# Side-chain chemistry in a minibinder for a Pseudohongiella HTH protein

Target sequence: MDRTRTLSTNIEFARALARSHHDMAENIHERVCQMITAMAGHEVHGLRNSELADALNVSRPTITRDLASLQRIGIVEQIPGMQGRWRLGPKIIQISRAHAEGMARVKSAVAEIEQRFSRNPL

Starting binder sequence: SDKEKVAKYIVEKYIELPEIAKKGVDKEEIRKIVKEATEYLLKNRKAASIYAQIIFPLLMVYANYLLNQ

Here is the predicted structure of the unmutated complex.
Amino acid sequence: MDRTRTLSTNIEFARALARSHHDMAENIHERVCQMITAMAGHEVHGLRNSELADALNVSRPTITRDLASLQRIGIVEQIPGMQGRWRLGPKIIQISRAHAEGMARVKSAVAEIEQRFSRNPL
Amino acid sequence: SDKEKVAKYIVEKYIELPEIAKKGVDKEEIRKIVKEATEYLLKNRKAASIYAQIIFPLLMVYANYLLNQ
Repeated sequence: MDRTRTLSTNIEFARALARSHHDMAENIHERVCQMITAMAGHEVHGLRNSELADALNVSRPTITRDLASLQRIGIVEQIPGMQGRWRLGPKIIQISRAHAEGMARVKSAVAEIEQRFSRNPL
Repeated sequence: SDKEKVAKYIVEKYIELPEIAKKGVDKEEIRKIVKEATEYLLKNRKAASIYAQIIFPLLMVYANYLLNQ
């Protein structure tokens, strides 16, 4: 698999979304969400801060501060043995998986309750 | 409201991922979900609440995790 294609695909989605929101440099919450989007799928080789800055059209010092902050809470990490390469930490993957599964269980529980009341009077 | 509709759509796409994972990961299904969620969010960006904007990155993280299995 070509690493350039995978990087381009995720970065293209993040760039397109950033263009639609206008205020990327001024809204840290939206910027962090786009950073997470861009970094998804780059666990083997990671991204450099310059690549993230280019993708989101923000300054490199801004991205560097963001990465340091996200690292402190475990959302991102530098790849061991690959200095200057950043990837999503396992915590954000675990959170997204557990949350999606939890929401699916809520939907199933509601559907089960509705079926019970419509089929068999209790 | 338009914000509730956008959030509902993104969440519905997001919670499809565990169902695909249970059946064995069909990567084309995952790519379709990513495409649909991305296009919908871009098309409806004015109604994208902060909740929808948080869920979408989580969708991307889990989808890409499944694609790399």

The target was an HTH domain-containing protein from Pseudohongiella, possibly a single domain of it, and the binder was a 69-residue helical miniprotein. The site was largely helical. Binder helix 1 lay against target H99 to K107, helix 2 met F13, A16 and L17, and helix 3 ran past E30, C33 and I36 toward I92, I93 and S96.

All structures and binding outcomes here were computed, and none was tested by experiment. Each design was made from, and compared with, the best one so far, called the template. Mutations always refer to the binder.

## 1. I15V and P18K

The design with I15V and P18K was predicted to bind worse than the starting template. In helix 1, binder I15 had rested against target M103, A104 and K107, and P18 against A100 and E101. Valine shortened one side chain, while lysine replaced a compact ring with a flexible, charged chain. The mutant could not be placed reliably, so its contacts offered no explanation.

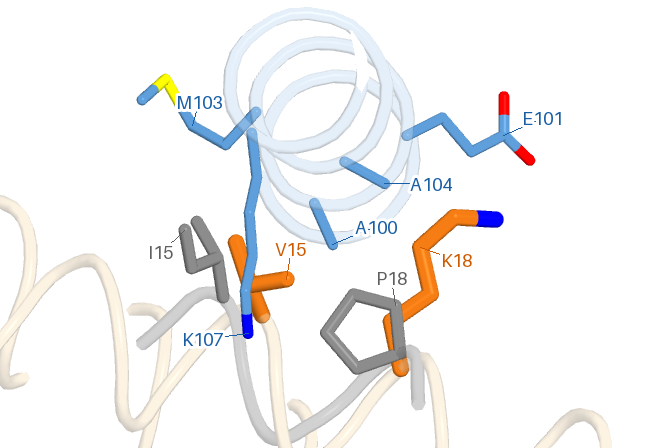
I15V and P18K near target A100, E101, M103, A104 and K107, with old side chains gray, new ones orange and target residues blue. Dashes in these pictures mark polar contacts in a single prediction; the description keeps to bonds found in a majority of the models.

## 2. Y14R and Q53E

Y14R with Q53E scored below the template. Binder Y14 had hydrogen-bonded to target H99 and the backbone of S96 and A100, while Q53 in helix 3 lay against target E30. No dependable binding mode emerged. Repulsion between the new glutamate and E30 was plausible, but could not be separated from the effect of the arginine.

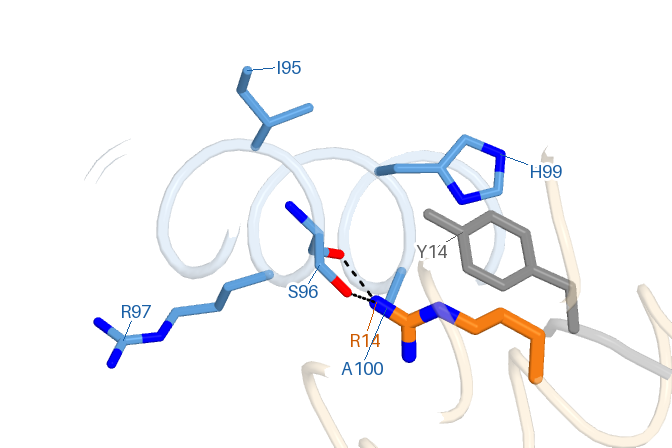
Y14R beside target S96, R97, H99 and A100.

## 3. Q53L and V61I

Together, Q53L and V61I were predicted to destabilize the complex. Leucine removed the polar amide beside target E30. Binder V61, further along helix 3, had nestled against target I92, I93 and S96, where isoleucine's extra carbon may have been hard to accommodate. With the mutant's position uncertain, this remained a guess.

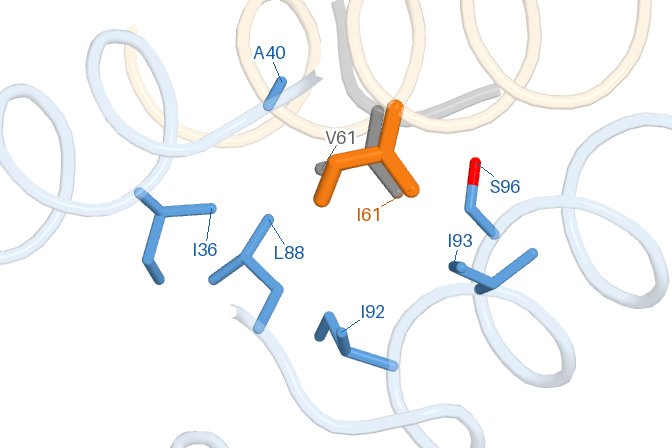
V61I among target I36, L88, I92, I93 and S96.

## 4. T38F and Q53K

T38F and Q53K gave a design predicted to bind far better, and it became the template. In helix 2, binder T38 had reached only target F13, whereas phenylalanine covered F13, A16 and L17. A broad aromatic ring suited this nonpolar patch and was the likelier source of the gain, since K53 only grazed target E30 and C33. Binder V11 also picked up a contact with target M103.

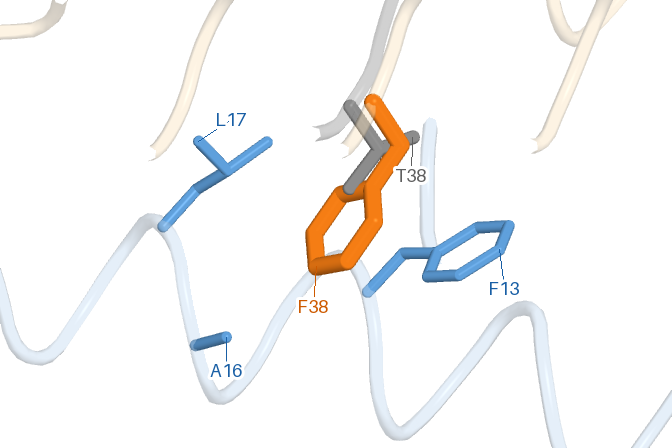
T38F against target F13, A16 and L17.

## 5. P18T, P57I and N64L

The combination of P18T, P57I and N64L was far inferior by the score. Binder P18 had touched target A100, E101 and A104, and P57 had touched C33 and I36. Binder N64, late in helix 3, had lain against target A40 and G41 and hydrogen-bonded to N10. Leucine could not make that bond, and isoleucine may have crowded position 57, but no trustworthy complex was available to confirm either idea.

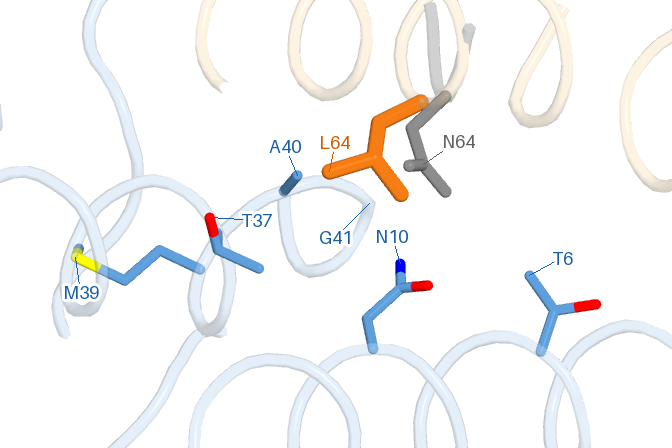
N64L, overlaid on the template's pose, near target N10, T37, A40 and G41.

## 6. P57H and L58N

With P57H and L58N, the design scored far below the template. Both changes made the middle of helix 3 more polar, where binder P57 had met target C33 and I36 and L58 had met S96. The docking was unresolved. A bulky histidine and an amide may have been costly to bury without hydrogen-bond partners.

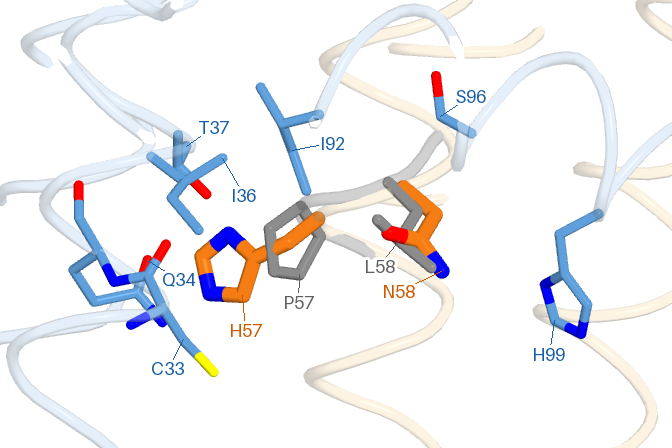
P57H and L58N, overlaid on the template's pose, near target C33, I36, I92 and S96.

## 7. Y14K, F38T and K53Q

Predicted binding was far worse after Y14K, F38T and K53Q. The last two mutations undid design 4, withdrawing the ring from target F13, A16 and L17 and restoring glutamine near E30. Lysine replaced the tyrosine that had bonded to target S96, H99 and A100. The mutant had no reliable placement, and the reversions left lysine's own cost unclear.

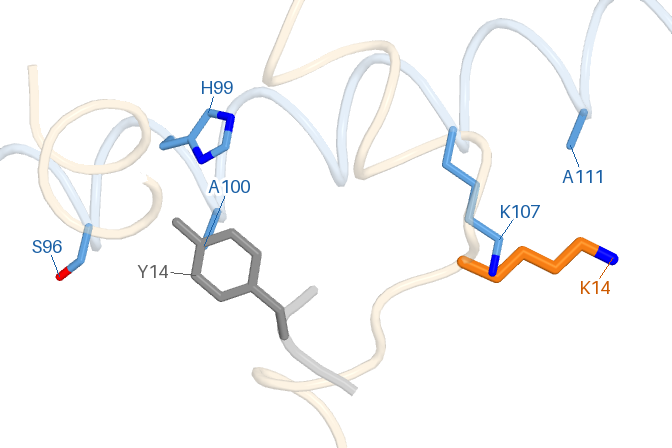
Y14K, overlaid on the template's pose, near target S96, H99 and A100.

## 8. Y14S and P57A

Y14S plus P57A was predicted to stabilize the complex, and both were carried forward. Binder S14 only brushed target H99 and A100, so the tyrosine's hydrogen bonds proved dispensable here. A57 kept the contact with target I36 but not C33. Nearby, binder I50 and K53 settled against target E30, and I54 against C33. Replacing a proline with helix-friendly alanine may have let helix 3 seat better, although binder L42 lost target L17 and Y65 lost a hydrogen bond to R97.

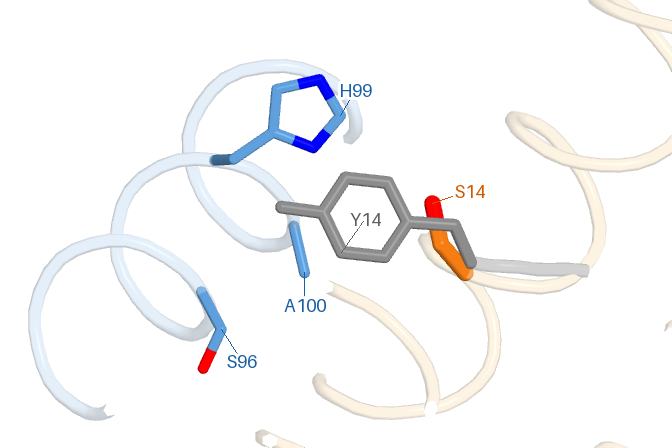
Y14S beside target S96, H99 and A100.

## 9. F38L, R45Q and K53E

The design carrying F38L, R45Q and K53E scored far below the new template. Binder L38 retained target F13 and L17 but missed A16. K53 had formed a salt bridge with target E30, and glutamate put a like charge there instead. New hydrogen bonds, from binder E53 to target H21 and from loop residue Q45 to S20, apparently did not offset the smaller nonpolar footprint and the repulsion.

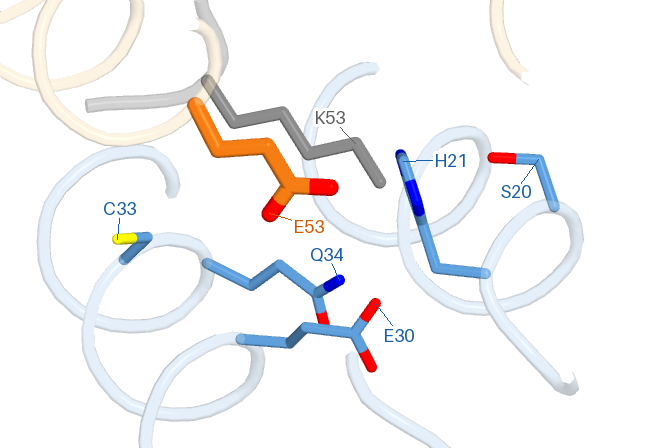
K53E near target S20, H21, E30 and C33.

## 10. F38P and F56Y

F38P and F56Y were predicted to destabilize the complex greatly. Binder P38 touched only target F13, and proline probably strained helix 2 as well. In helix 3, F56 had contacted target L17, whereas tyrosine met F13 and T37. Both positions thus let go of L17. Binder V11, V34 and L58 lost contacts too, suggesting a wider loosening.

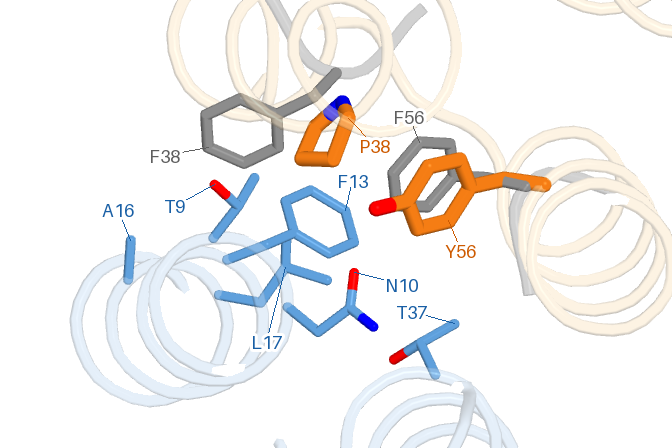
F38P and F56Y around target F13, A16, L17 and T37.

## 11. I15K and V61E

Introducing I15K and V61E made the design far inferior by the score. Binder V61 had been surrounded by target L88, I92, I93 and S96, a mostly nonpolar setting where a carboxylate would be expensive to bury. Lysine at 15 risked repelling target K107, which I15 had touched. Both explanations were inferences, as no convincing complex was obtained.

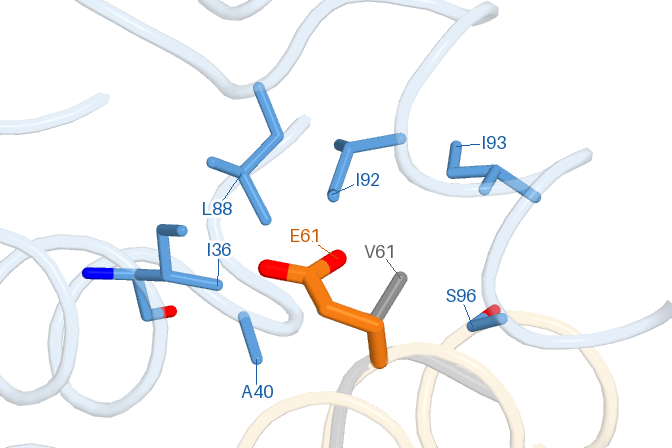
V61E, overlaid on the template's pose, among target L88, I92, I93 and S96.

## 12. R31G and N68D

The R31G and N68D design was predicted to bind far worse. Binder N68, at the end of helix 3, had hydrogen-bonded to target E43, and aspartate turned that pairing into neighbouring negative charges. Glycine gave up R31's faint contact with target T6 and may have weakened helix 2. Binder N64 also lost its hydrogen bond to target N10, though Y65 regained one to R97.

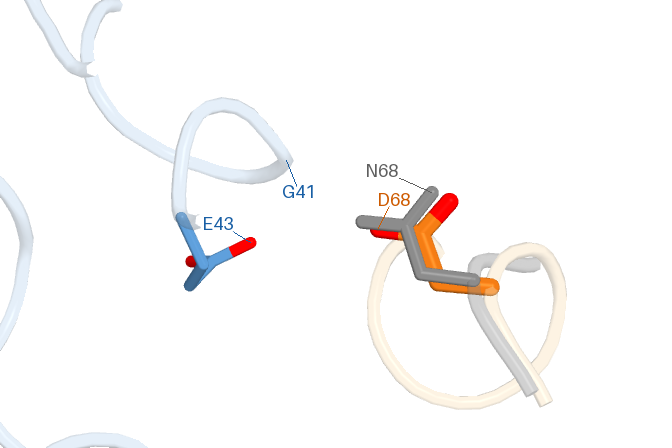
N68D beside target G41 and E43.

## 13. I15W and V61Y

I15W combined with V61Y scored far below the template. Large rings replaced branched side chains facing target M103, A104 and K107 at position 15, and L88, I92, I93 and S96 at position 61. The binding mode was uncertain, but overfilling was a reasonable suspicion, particularly at the enclosed position 61.

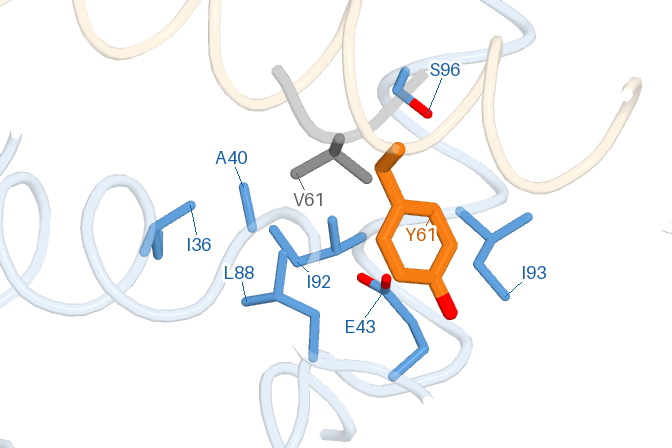
V61Y among target I36, L88, I92, I93 and S96.

## 14. K3E, I15M and N64P

A large drop in predicted binding followed K3E, I15M and N64P. Binder K3 had made no lasting target contact, and methionine kept position 15 nonpolar beside target M103 and A104. Proline was the strongest suspect, since it removed the amide that bonded to target N10 and could distort helix 3. The mutant's placement was too uncertain to check this.

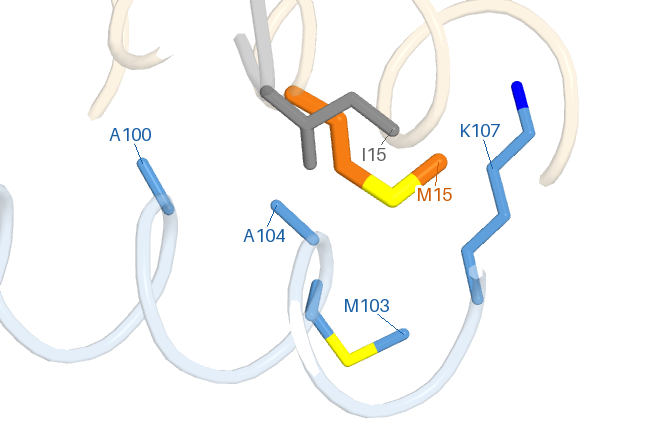
I15M near target A100, M103, A104 and K107.

## 15. R31K and F38M

R31K with F38M was inferior to the template by the score. Binder K31 lost the light touch on target T6, and M38 held F13 but neither A16 nor L17. Neighbours rearranged: binder L42 gained both F13 and L17, F56 moved from L17 to F13, and V34 and M60 lost F13. Flexible methionine seemed a poor substitute for the flat ring.

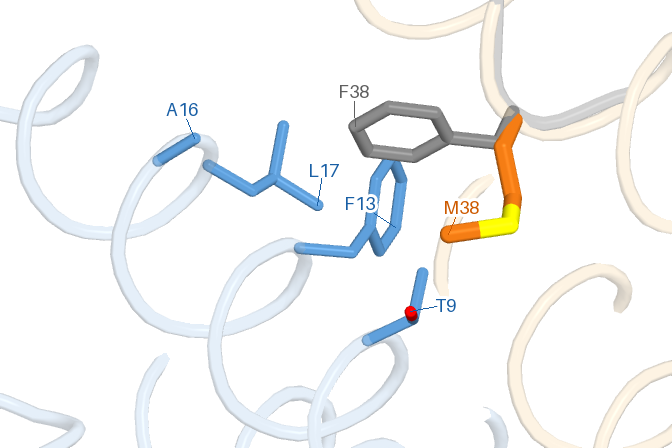
F38M against target F13, A16 and L17.

## 16. I15T, E28T and K53L

The design with I15T, E28T and K53L was predicted to bind better and became the template. Binder L53 traded the salt bridge with target E30 for contacts with M24, E30 and C33. T15 kept target M103 and A104 but released K107, which formed a salt bridge with binder E12. Position 28 had no steady target contact before or after. Broader packing and the new ion pair may both have helped. Leucine at 53 had also appeared in design 3, which cast suspicion on V61I there, although the templates differed.

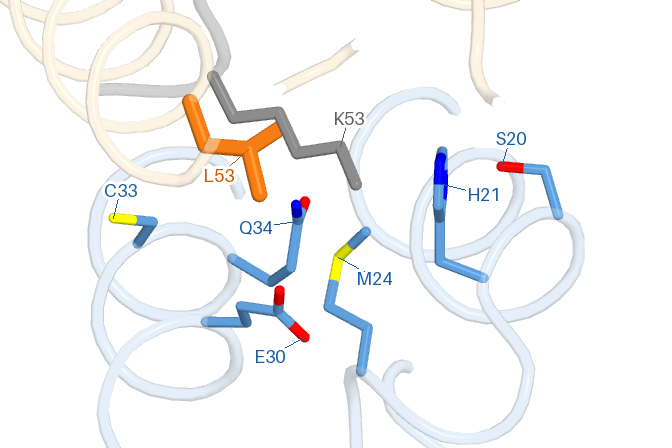
K53L near target M24, E30 and C33.

## 17. E12K and L67R

E12K and L67R produced a design that scored far below the template. Lysine reversed the charge of binder E12, the salt-bridge partner of target K107. Arginine replaced L67, which had only skimmed target T6. Repulsion from K107 was the simpler explanation, though no reliable complex supported it.

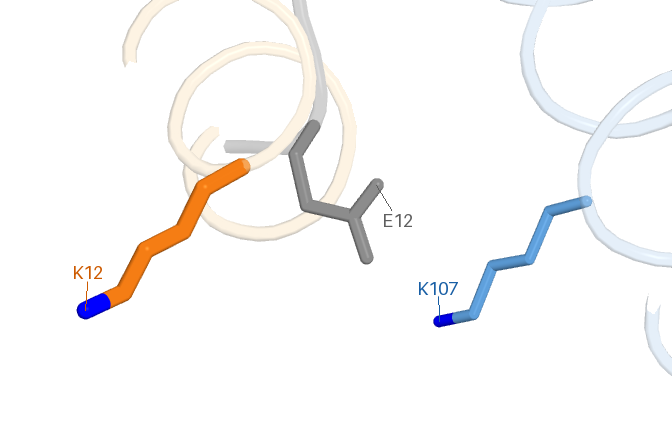
E12K beside target K107.

## The best design and what the target favored

Design 16 was the best overall and was predicted to bind far better than the start, with a confidently modelled interface. It carried Y14S, I15T, E28T, T38F, Q53L and P57A.

Final binder sequence: SDKEKVAKYIVEKSTELPEIAKKGVDKTEIRKIVKEAFEYLLKNRKAASIYALIIFALLMVYANYLLNQ

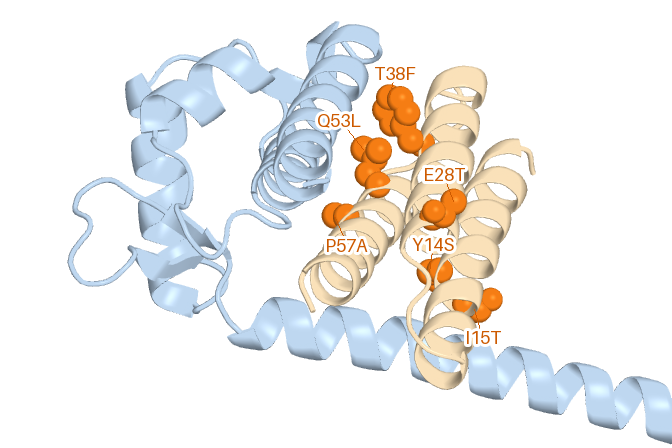
The final complex, with the target pale blue, the binder pale orange and side chains that differ from the start as orange spheres.

Because mutations always came in groups, the preferences at individual positions were inferred. The predictions favored phenylalanine at binder position 38, spanning target F13, A16 and L17 with support from binder V34, L41 and F56. Along helix 3, they favored leucine at 53 against target M24, E30 and C33, a small alanine at 57 against I36, leucine at 58 against I92, S96 and H99, and a compact valine at 61 against L88, I93 and S96. In helix 1, serine sufficed at 14 and threonine at 15.

Around this core, the predictions favored matched polar partners: binder E12 with target K107, N64 with N10, and a neutral amide at 68 near E43. They disfavored acids facing target E30 or E43, lysine facing K107, extra bulk or charge at binder position 61, new prolines within the helices, and side chains at 38 that covered less of the nonpolar patch.